Researcher: How does a nanobody grip a surface where greasy aromatic rings lie among charged side chains? That is the problem at this helix-and-strand site on PduH, a propanediol utilization protein from Eubacteriales. Numbering runs sequentially along each chain.

The target: MNASQIAMTKPTVHVLCSPDVPEKAFWQLLYGMEEEGIPCETWTKMEGDALSMAWEGAQASRLGVGVGMDGQDAVLHVSKFDFGQPLFRIPVRSAGQVRILGANAARLVKKLPLKPLEGR

The starting nanobody: QVQLQESGGGLVQTGGSLRLSCKASGRTFSDASVAWSRQAPGKQREFVASINWTDGSTYYSGSVKGRFTVSRDNAKETVYLQMNDLKPEDSAVYYCAARVTERRGDEDKLRFYWGRGTQVTVSS

Predicted complex (target, then binder):
Amino acid sequence: MNASQIAMTKPTVHVLCSPDVPEKAFWQLLYGMEEEGIPCETWTKMEGDALSMAWEGAQASRLGVGVGMDGQDAVLHVSKFDFGQPLFRIPVRSAGQVRILGANAARLVKKLPLKPLEGR
Amino acid sequence: QVQLQESGGGLVQTGGSLRLSCKASGRTFSDASVAWSRQAPGKQREFVASINWTDGSTYYSGSVKGRFTVSRDNAKETVYLQMNDLKPEDSAVYYCAARVTERRGDEDKLRFYWGRGTQVTVSS
């Protein structure tokens, strides 16, 4: 991205999803993030798991925050964290927790207290 | 750029029916997923239903399954939500949103467009 494109774009949380992410989980993540008012950019990738996609998203995000989702897990990662130690990892089929994960991605950017999540 | 406009909301008695419309203007819905959500006062926005524009597949929340039907009309660039057997707890502002896929090879970009909402009120 050249300097002109950078000046014209807002920084965003990066969300990377595999094609097998349940439809409800996908929208719940977005609703959680939208409620907190932080923009995201989202891609579908054919290869990768939730952990690797979250880490990749965090590294590419100017906000340093990434979310990865596959058919099993949703992961919230931070650019300063070690690859194997994400901030949160939850089952993707837990739609209420996925919504909270999205809210926490935004809250992390805003430096607000995170909502509790149960998972690994 | 796509703009979405919901319509068809209103006041209806318990047990009644309404049909909501979500009409796109600007570009077409090709390669899109369109979702309905709703938000009642003091509550968080919740997923209601969605339809994949290309293959017609649908998904529903448990609270509306069997009562609501999402459908599309390609010629009119419109998605519908048929709501039957309405209950007071269905009262909310109903929103549509579109997720449009921009094909880029192994990493497709997703674009989002949000509607402004239409009020549904179900009286006892």

Modeller: All structures and outcomes here are computed, and none comes from an assay. The binder's framework and CDRs cover the target's helical F26, W27, L30 and Y31, while CDR3 pairs backbone to backbone with target T42, T44 and M46. Replacements are made in the binder, each on the best design so far, the template.

Researcher: Does R99K, in the binder's CDR3, gain or lose affinity?

Modeller: It is predicted to lose affinity, so the template stays. Lysine keeps arginine's salt bridge to target E23 and its packing on F26 and W27, so the contacts don't explain the loss.

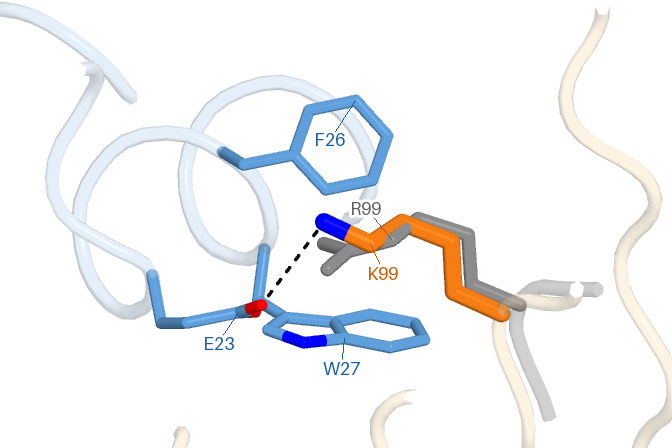
R99K beside target E23, F26 and W27, with the old side chain gray, the new one orange and target residues blue. Only one of the repeated predictions is pictured each time, with dashes for its possible hydrogen bonds; only those that persist from model to model count as bonds in the text.

Researcher: Explain whether A35T in CDR1, with S50R and Y59Q in CDR2, gains or loses affinity.

Modeller: It loses heavily in the prediction, with no reliable pose, and is dropped. In the template, A35 rests on target W27, S50 grazes E23 and W27, and Y59 lies against E23. Crowding around W27 is plausible, but no single replacement can be blamed.

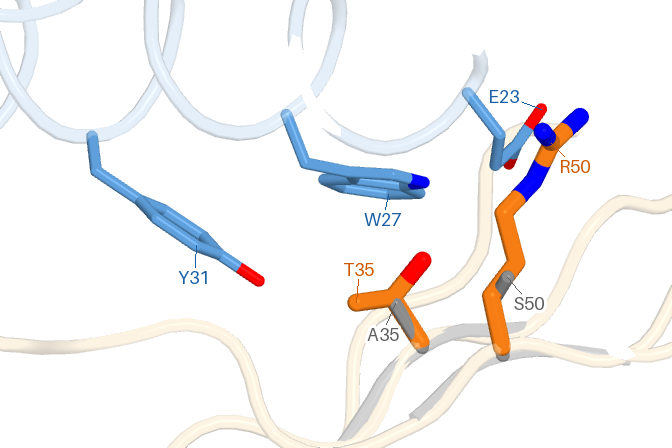
S50R and A35T laid onto the earlier pose, with target E23, W27 and Y31.

Researcher: Does K109R in CDR3 give better affinity than the template has?

Modeller: No, poorer predicted affinity, so lysine stays. Arginine keeps the salt bridge to target E41 and contact with W43, but no longer packs on E41, although binder W114 picks up target E34. Lysine's slimmer tip may fit this strand better.

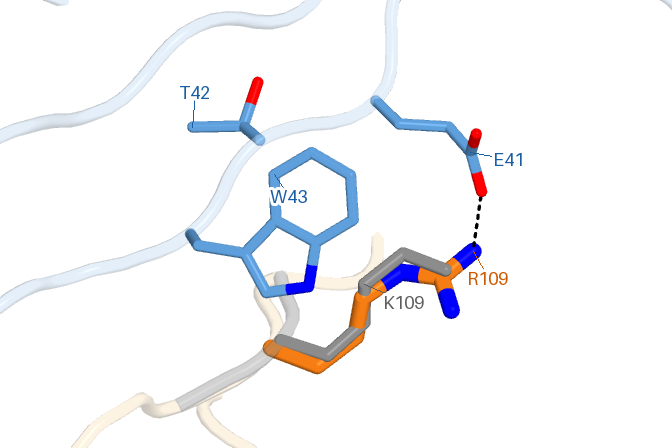
K109R with target E41, T42 and W43.

Researcher: Is the S33T version, altered in CDR1, a better binder?

Modeller: Yes, it is predicted to be, and it becomes the template. Serine's hydrogen bond to target E23 goes, and threonine only brushes E23 and W27, but binder F112 now reaches target W27. The added methyl may encourage closer packing around that ring.

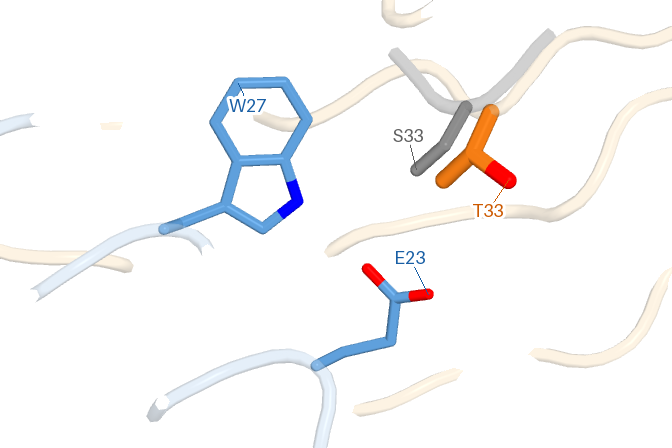
S33T with target E23 and W27.

Researcher: Rank T33S plus the CDR3 replacements E107D and D108L against the template.

Modeller: The template is predicted to bind far more strongly and stays; the variant finds no convincing pose. Besides restoring serine, it shortens E107, which lies on target W43 and K45 near the like-charged E56, and alters D108, whose backbone bonds to target T44. The strand pairing may suffer, but the effects can't be separated.

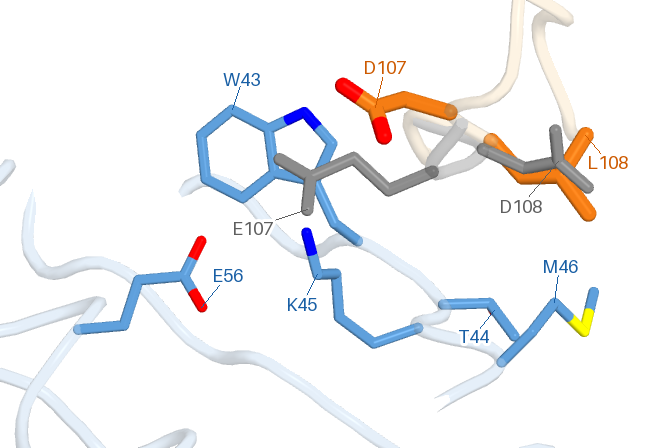
E107D and D108L with target W43, T44, K45, M46 and E56.

Researcher: Would R99K be a step backward now that T33 is present?

Modeller: Yes, modelled binding worsens greatly, and arginine stays. Lysine again keeps the contacts with target E23, F26 and W27, and binder T33 even settles against E23. The contacts offer no explanation.

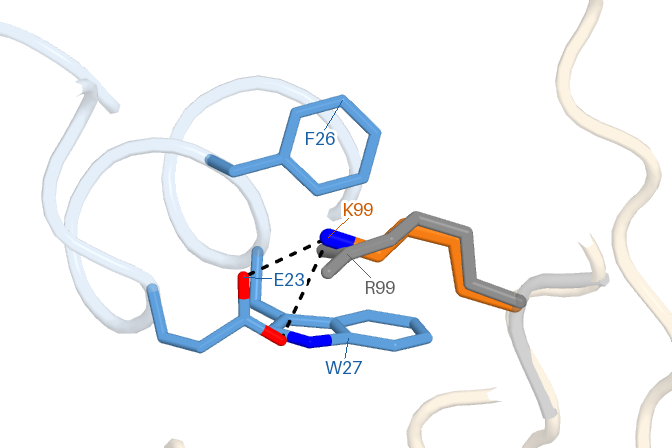
R99K on the T33 template, with target E23, F26 and W27.

Researcher: Does N52R in CDR2 lose or gain affinity?

Modeller: It loses predicted affinity and is set aside. Neither residue holds a steady contact with the target, so the cause isn't visible at the interface.

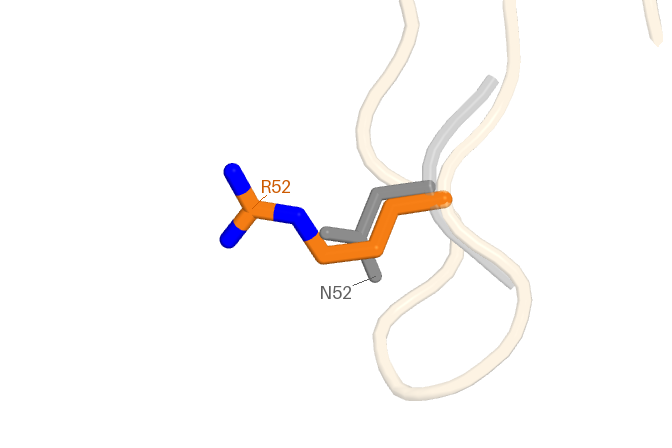
N52R, with no target residue close enough to draw.

Researcher: Explain which way L110I in CDR3 moves affinity.

Modeller: Sharply down, by prediction, with no dependable pose, so leucine stays. L110 packs on target F26 and T42 while its backbone bonds to T42. Isoleucine is just as greasy but branches nearer the backbone, which suggests that shape matters here.

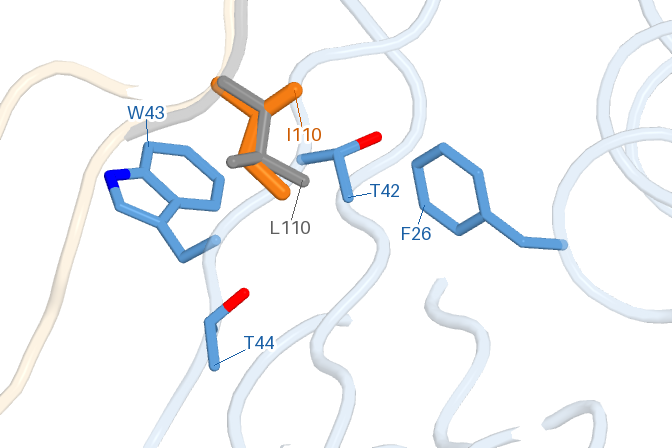
L110I with target F26, T42, W43 and T44.

Researcher: Do R99K, E102D and F112I together, all in CDR3, give better affinity?

Modeller: Yes, better predicted affinity, and all three enter the template. K99 keeps arginine's contacts, and position 102 has no lasting target contact either way. I112 holds target F26, W27 and L30 but gives up T42. Binder T33 gains packing on target E23, while binder E107 leaves target K45. Since R99K alone fares badly, the benefit presumably comes from its companions or the combination.

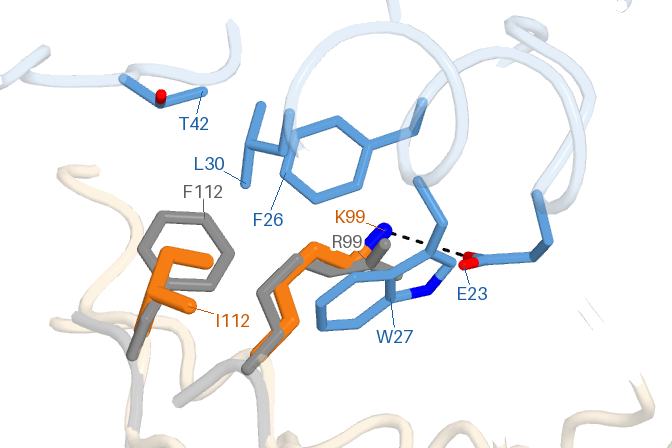
F112I and R99K with target E23, F26, W27, L30 and T42.

Researcher: Is the A98I version, another CDR3 change, a better binder?

Modeller: No, they're on par in the prediction, so alanine stays. Both residues merely skim target W27, so the extra bulk apparently finds little to grip. A backbone bond from binder D106 to target M46 appears, without evident benefit.

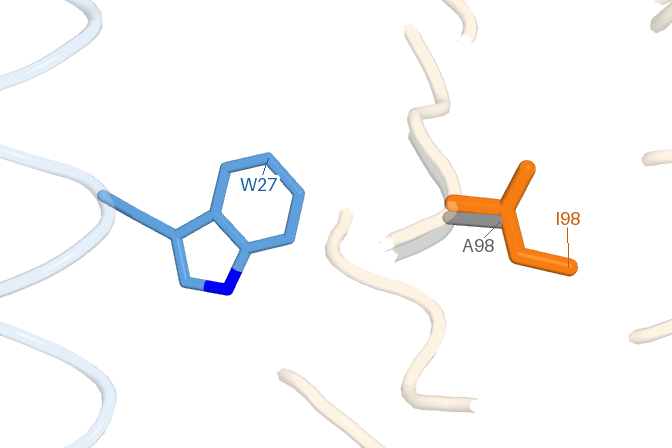
A98I with target W27.

Researcher: Rank L110T against the template: which binds more strongly?

Modeller: The template, by a wide predicted margin, so it stays. Threonine keeps the backbone pairing and adds hydrogen bonds to target T42, but loses leucine's packing on F26, T42 and W43. Elsewhere, gains include a salt bridge from binder R45 to target E34, and losses include binder W114's contact with target W27. Polar bonds seem a poor substitute for leucine's fit, and threonine shares isoleucine's early branching.

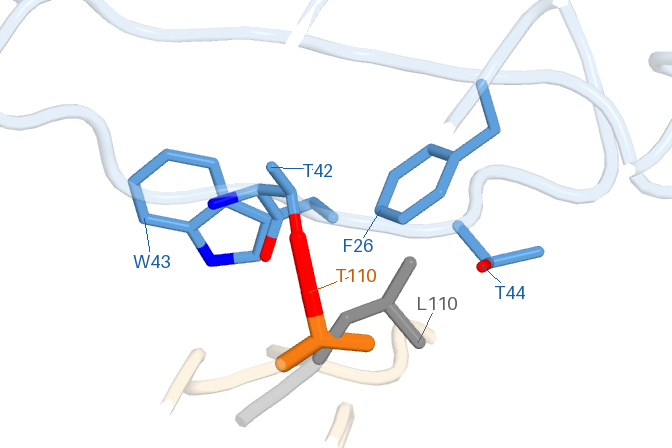
L110T with target F26, T42, W43 and T44.

Researcher: Would N52R be a step backward on this template?

Modeller: No, predicted binding stands about still, and asparagine stays. Unlike asparagine, arginine now forms a salt bridge to target E23, and binder E107 regains target K45. Binder K99 already pairs with E23, so another positive partner may add little.

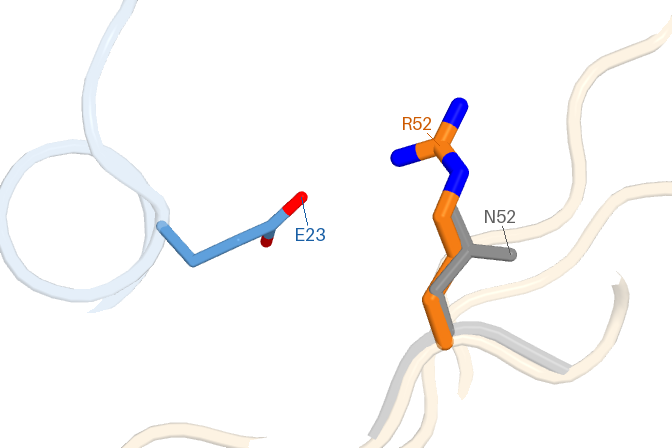
N52R with target E23.

Researcher: Does combining A98W, K99F and L110F in CDR3 gain or lose affinity?

Modeller: It loses a great deal of predicted affinity, yields no trustworthy pose and is discarded. It removes the salt bridge to target E23, replaces the leucine lying on F26, T42 and W43, and adds bulk near W27. Any of these could contribute.

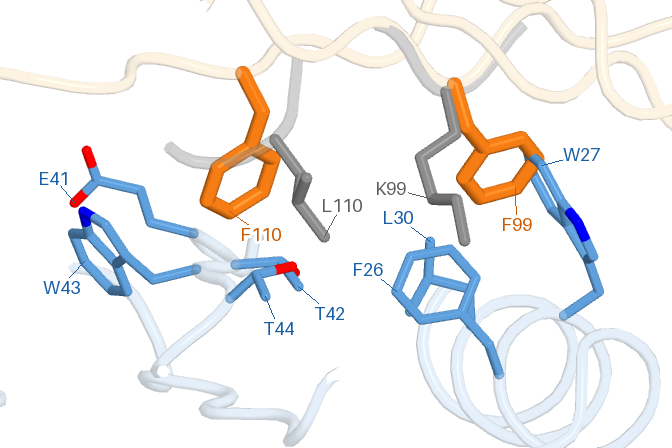
L110F and K99F laid onto the earlier pose, with target F26, W27, L30 and E41 to T44.

Researcher: Explain whether A97M, at the base of CDR3, gains or loses affinity.

Modeller: It is expected to lose affinity, so alanine stays. Methionine keeps alanine's contact with target W27 and also reaches Y31. Touching more needn't mean fitting better, and the longer chain may crowd these rings.

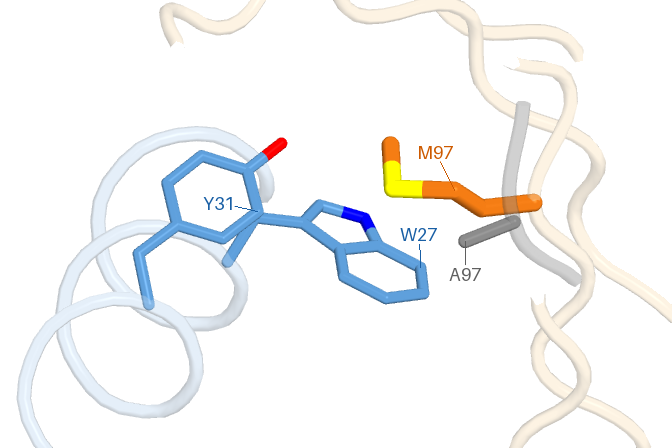
A97M with target W27 and Y31.

Researcher: Does A35F give better affinity?

Modeller: No, far poorer predicted affinity and no settled pose, so the template is unchanged. A35 sits directly against target W27, and a phenyl ring probably can't fit where that methyl does.

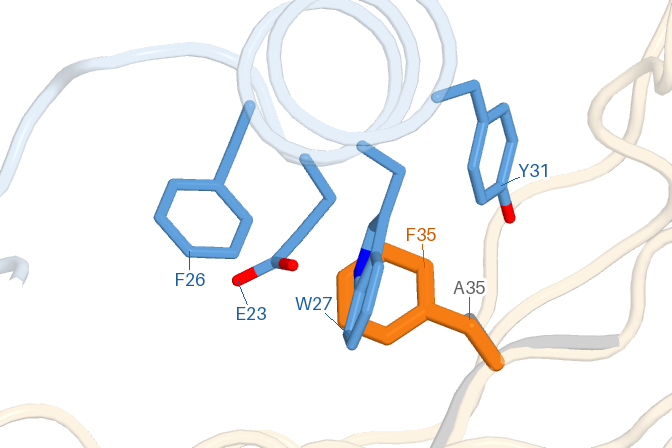
A35F laid onto the earlier pose, with target E23, F26, W27 and Y31.

Researcher: Is the K109N version a better binder?

Modeller: No, it is modelled as a poorer one, and lysine stays. Asparagine still touches target W43 and adds a hydrogen bond to the T42 backbone, but loses both the salt bridge and the packing with E41. Arginine also gives up that packing, so charge and fit may both count.

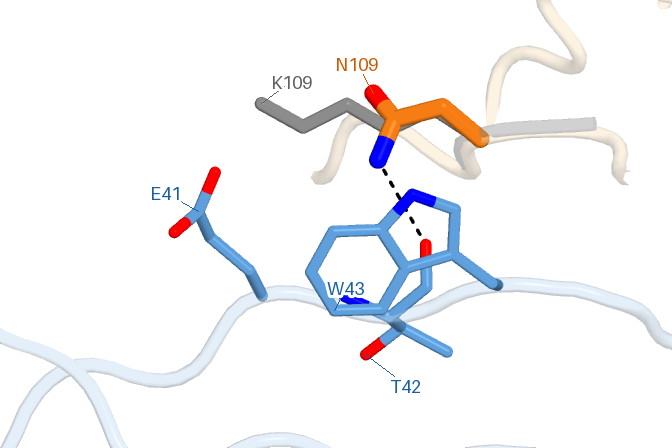
K109N with target E41, T42 and W43.

Researcher: Rank K99M against the template.

Modeller: The template is far stronger in the prediction and stays, while the variant has no credible pose. Methionine could mimic lysine's greasy stem against target F26 and W27, but cannot form the salt bridge to E23. That suggests the charge is important.

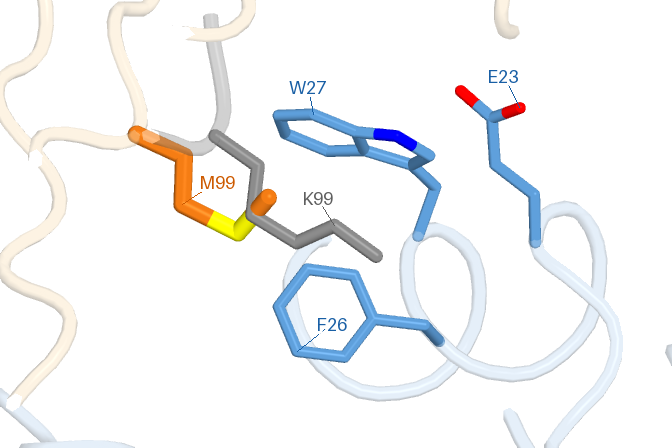
K99M with target E23, F26 and W27.

Researcher: Would R111Y in CDR3 be a step backward?

Modeller: No, it is a predicted step forward and becomes the template. Neither side chain steadily touches the target, yet binder F47 gains a backbone hydrogen bond to target Q28, D106 pairs with target M46, and E107 packs on target K45. Tyrosine may act indirectly, by settling the loop.

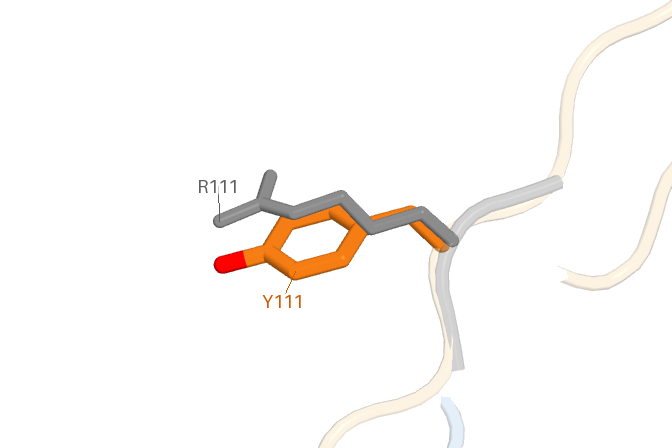
R111Y, with no target residue near enough to draw.

Researcher: Which design is best overall?

Modeller: That one, carrying S33T, R99K, E102D, R111Y and F112I. It is predicted to bind far better than the start, with a confidently modelled interface.

Its sequence: QVQLQESGGGLVQTGGSLRLSCKASGRTFSDATVAWSRQAPGKQREFVASINWTDGSTYYSGSVKGRFTVSRDNAKETVYLQMNDLKPEDSAVYYCAAKVTDRRGDEDKLYIYWGRGTQVTVSS

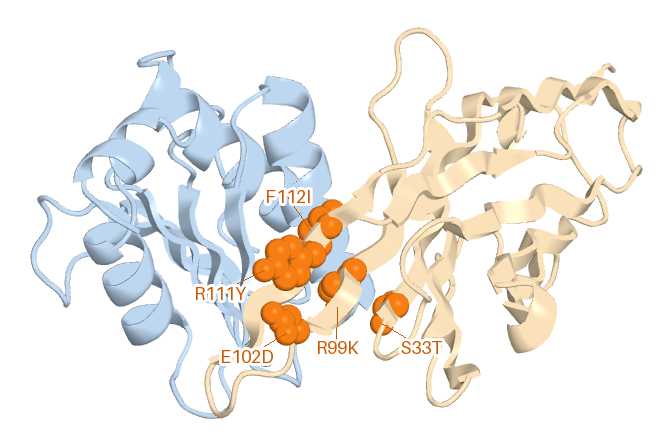
The final complex, with the target pale blue, the binder pale orange and side chains that differ from the start as orange spheres.

Researcher: What does this target want from a binder?

Modeller: The predictions favor a close hydrophobic fit around its helix. Binder A35 and A97 stay small against target W27, while F47, I112 and W114 pack around the same ring, and S37 and R45 meet target Y31. Along the target's strand, binder D106, D108 and L110 supply backbone pairing, with leucine preferred at 110 for its fit against target F26, T42 and W43.

They also favor a long, positive side chain at binder position 99 for target E23, with arginine beating lysine when that is the only change, and lysine at 109 for target E41. Threonine at binder 33 and tyrosine at 111 appear to help with little or no direct contact. They disfavor bulk at 35 and 97, isoleucine or threonine at 110, and removing the charge at 99 or 109.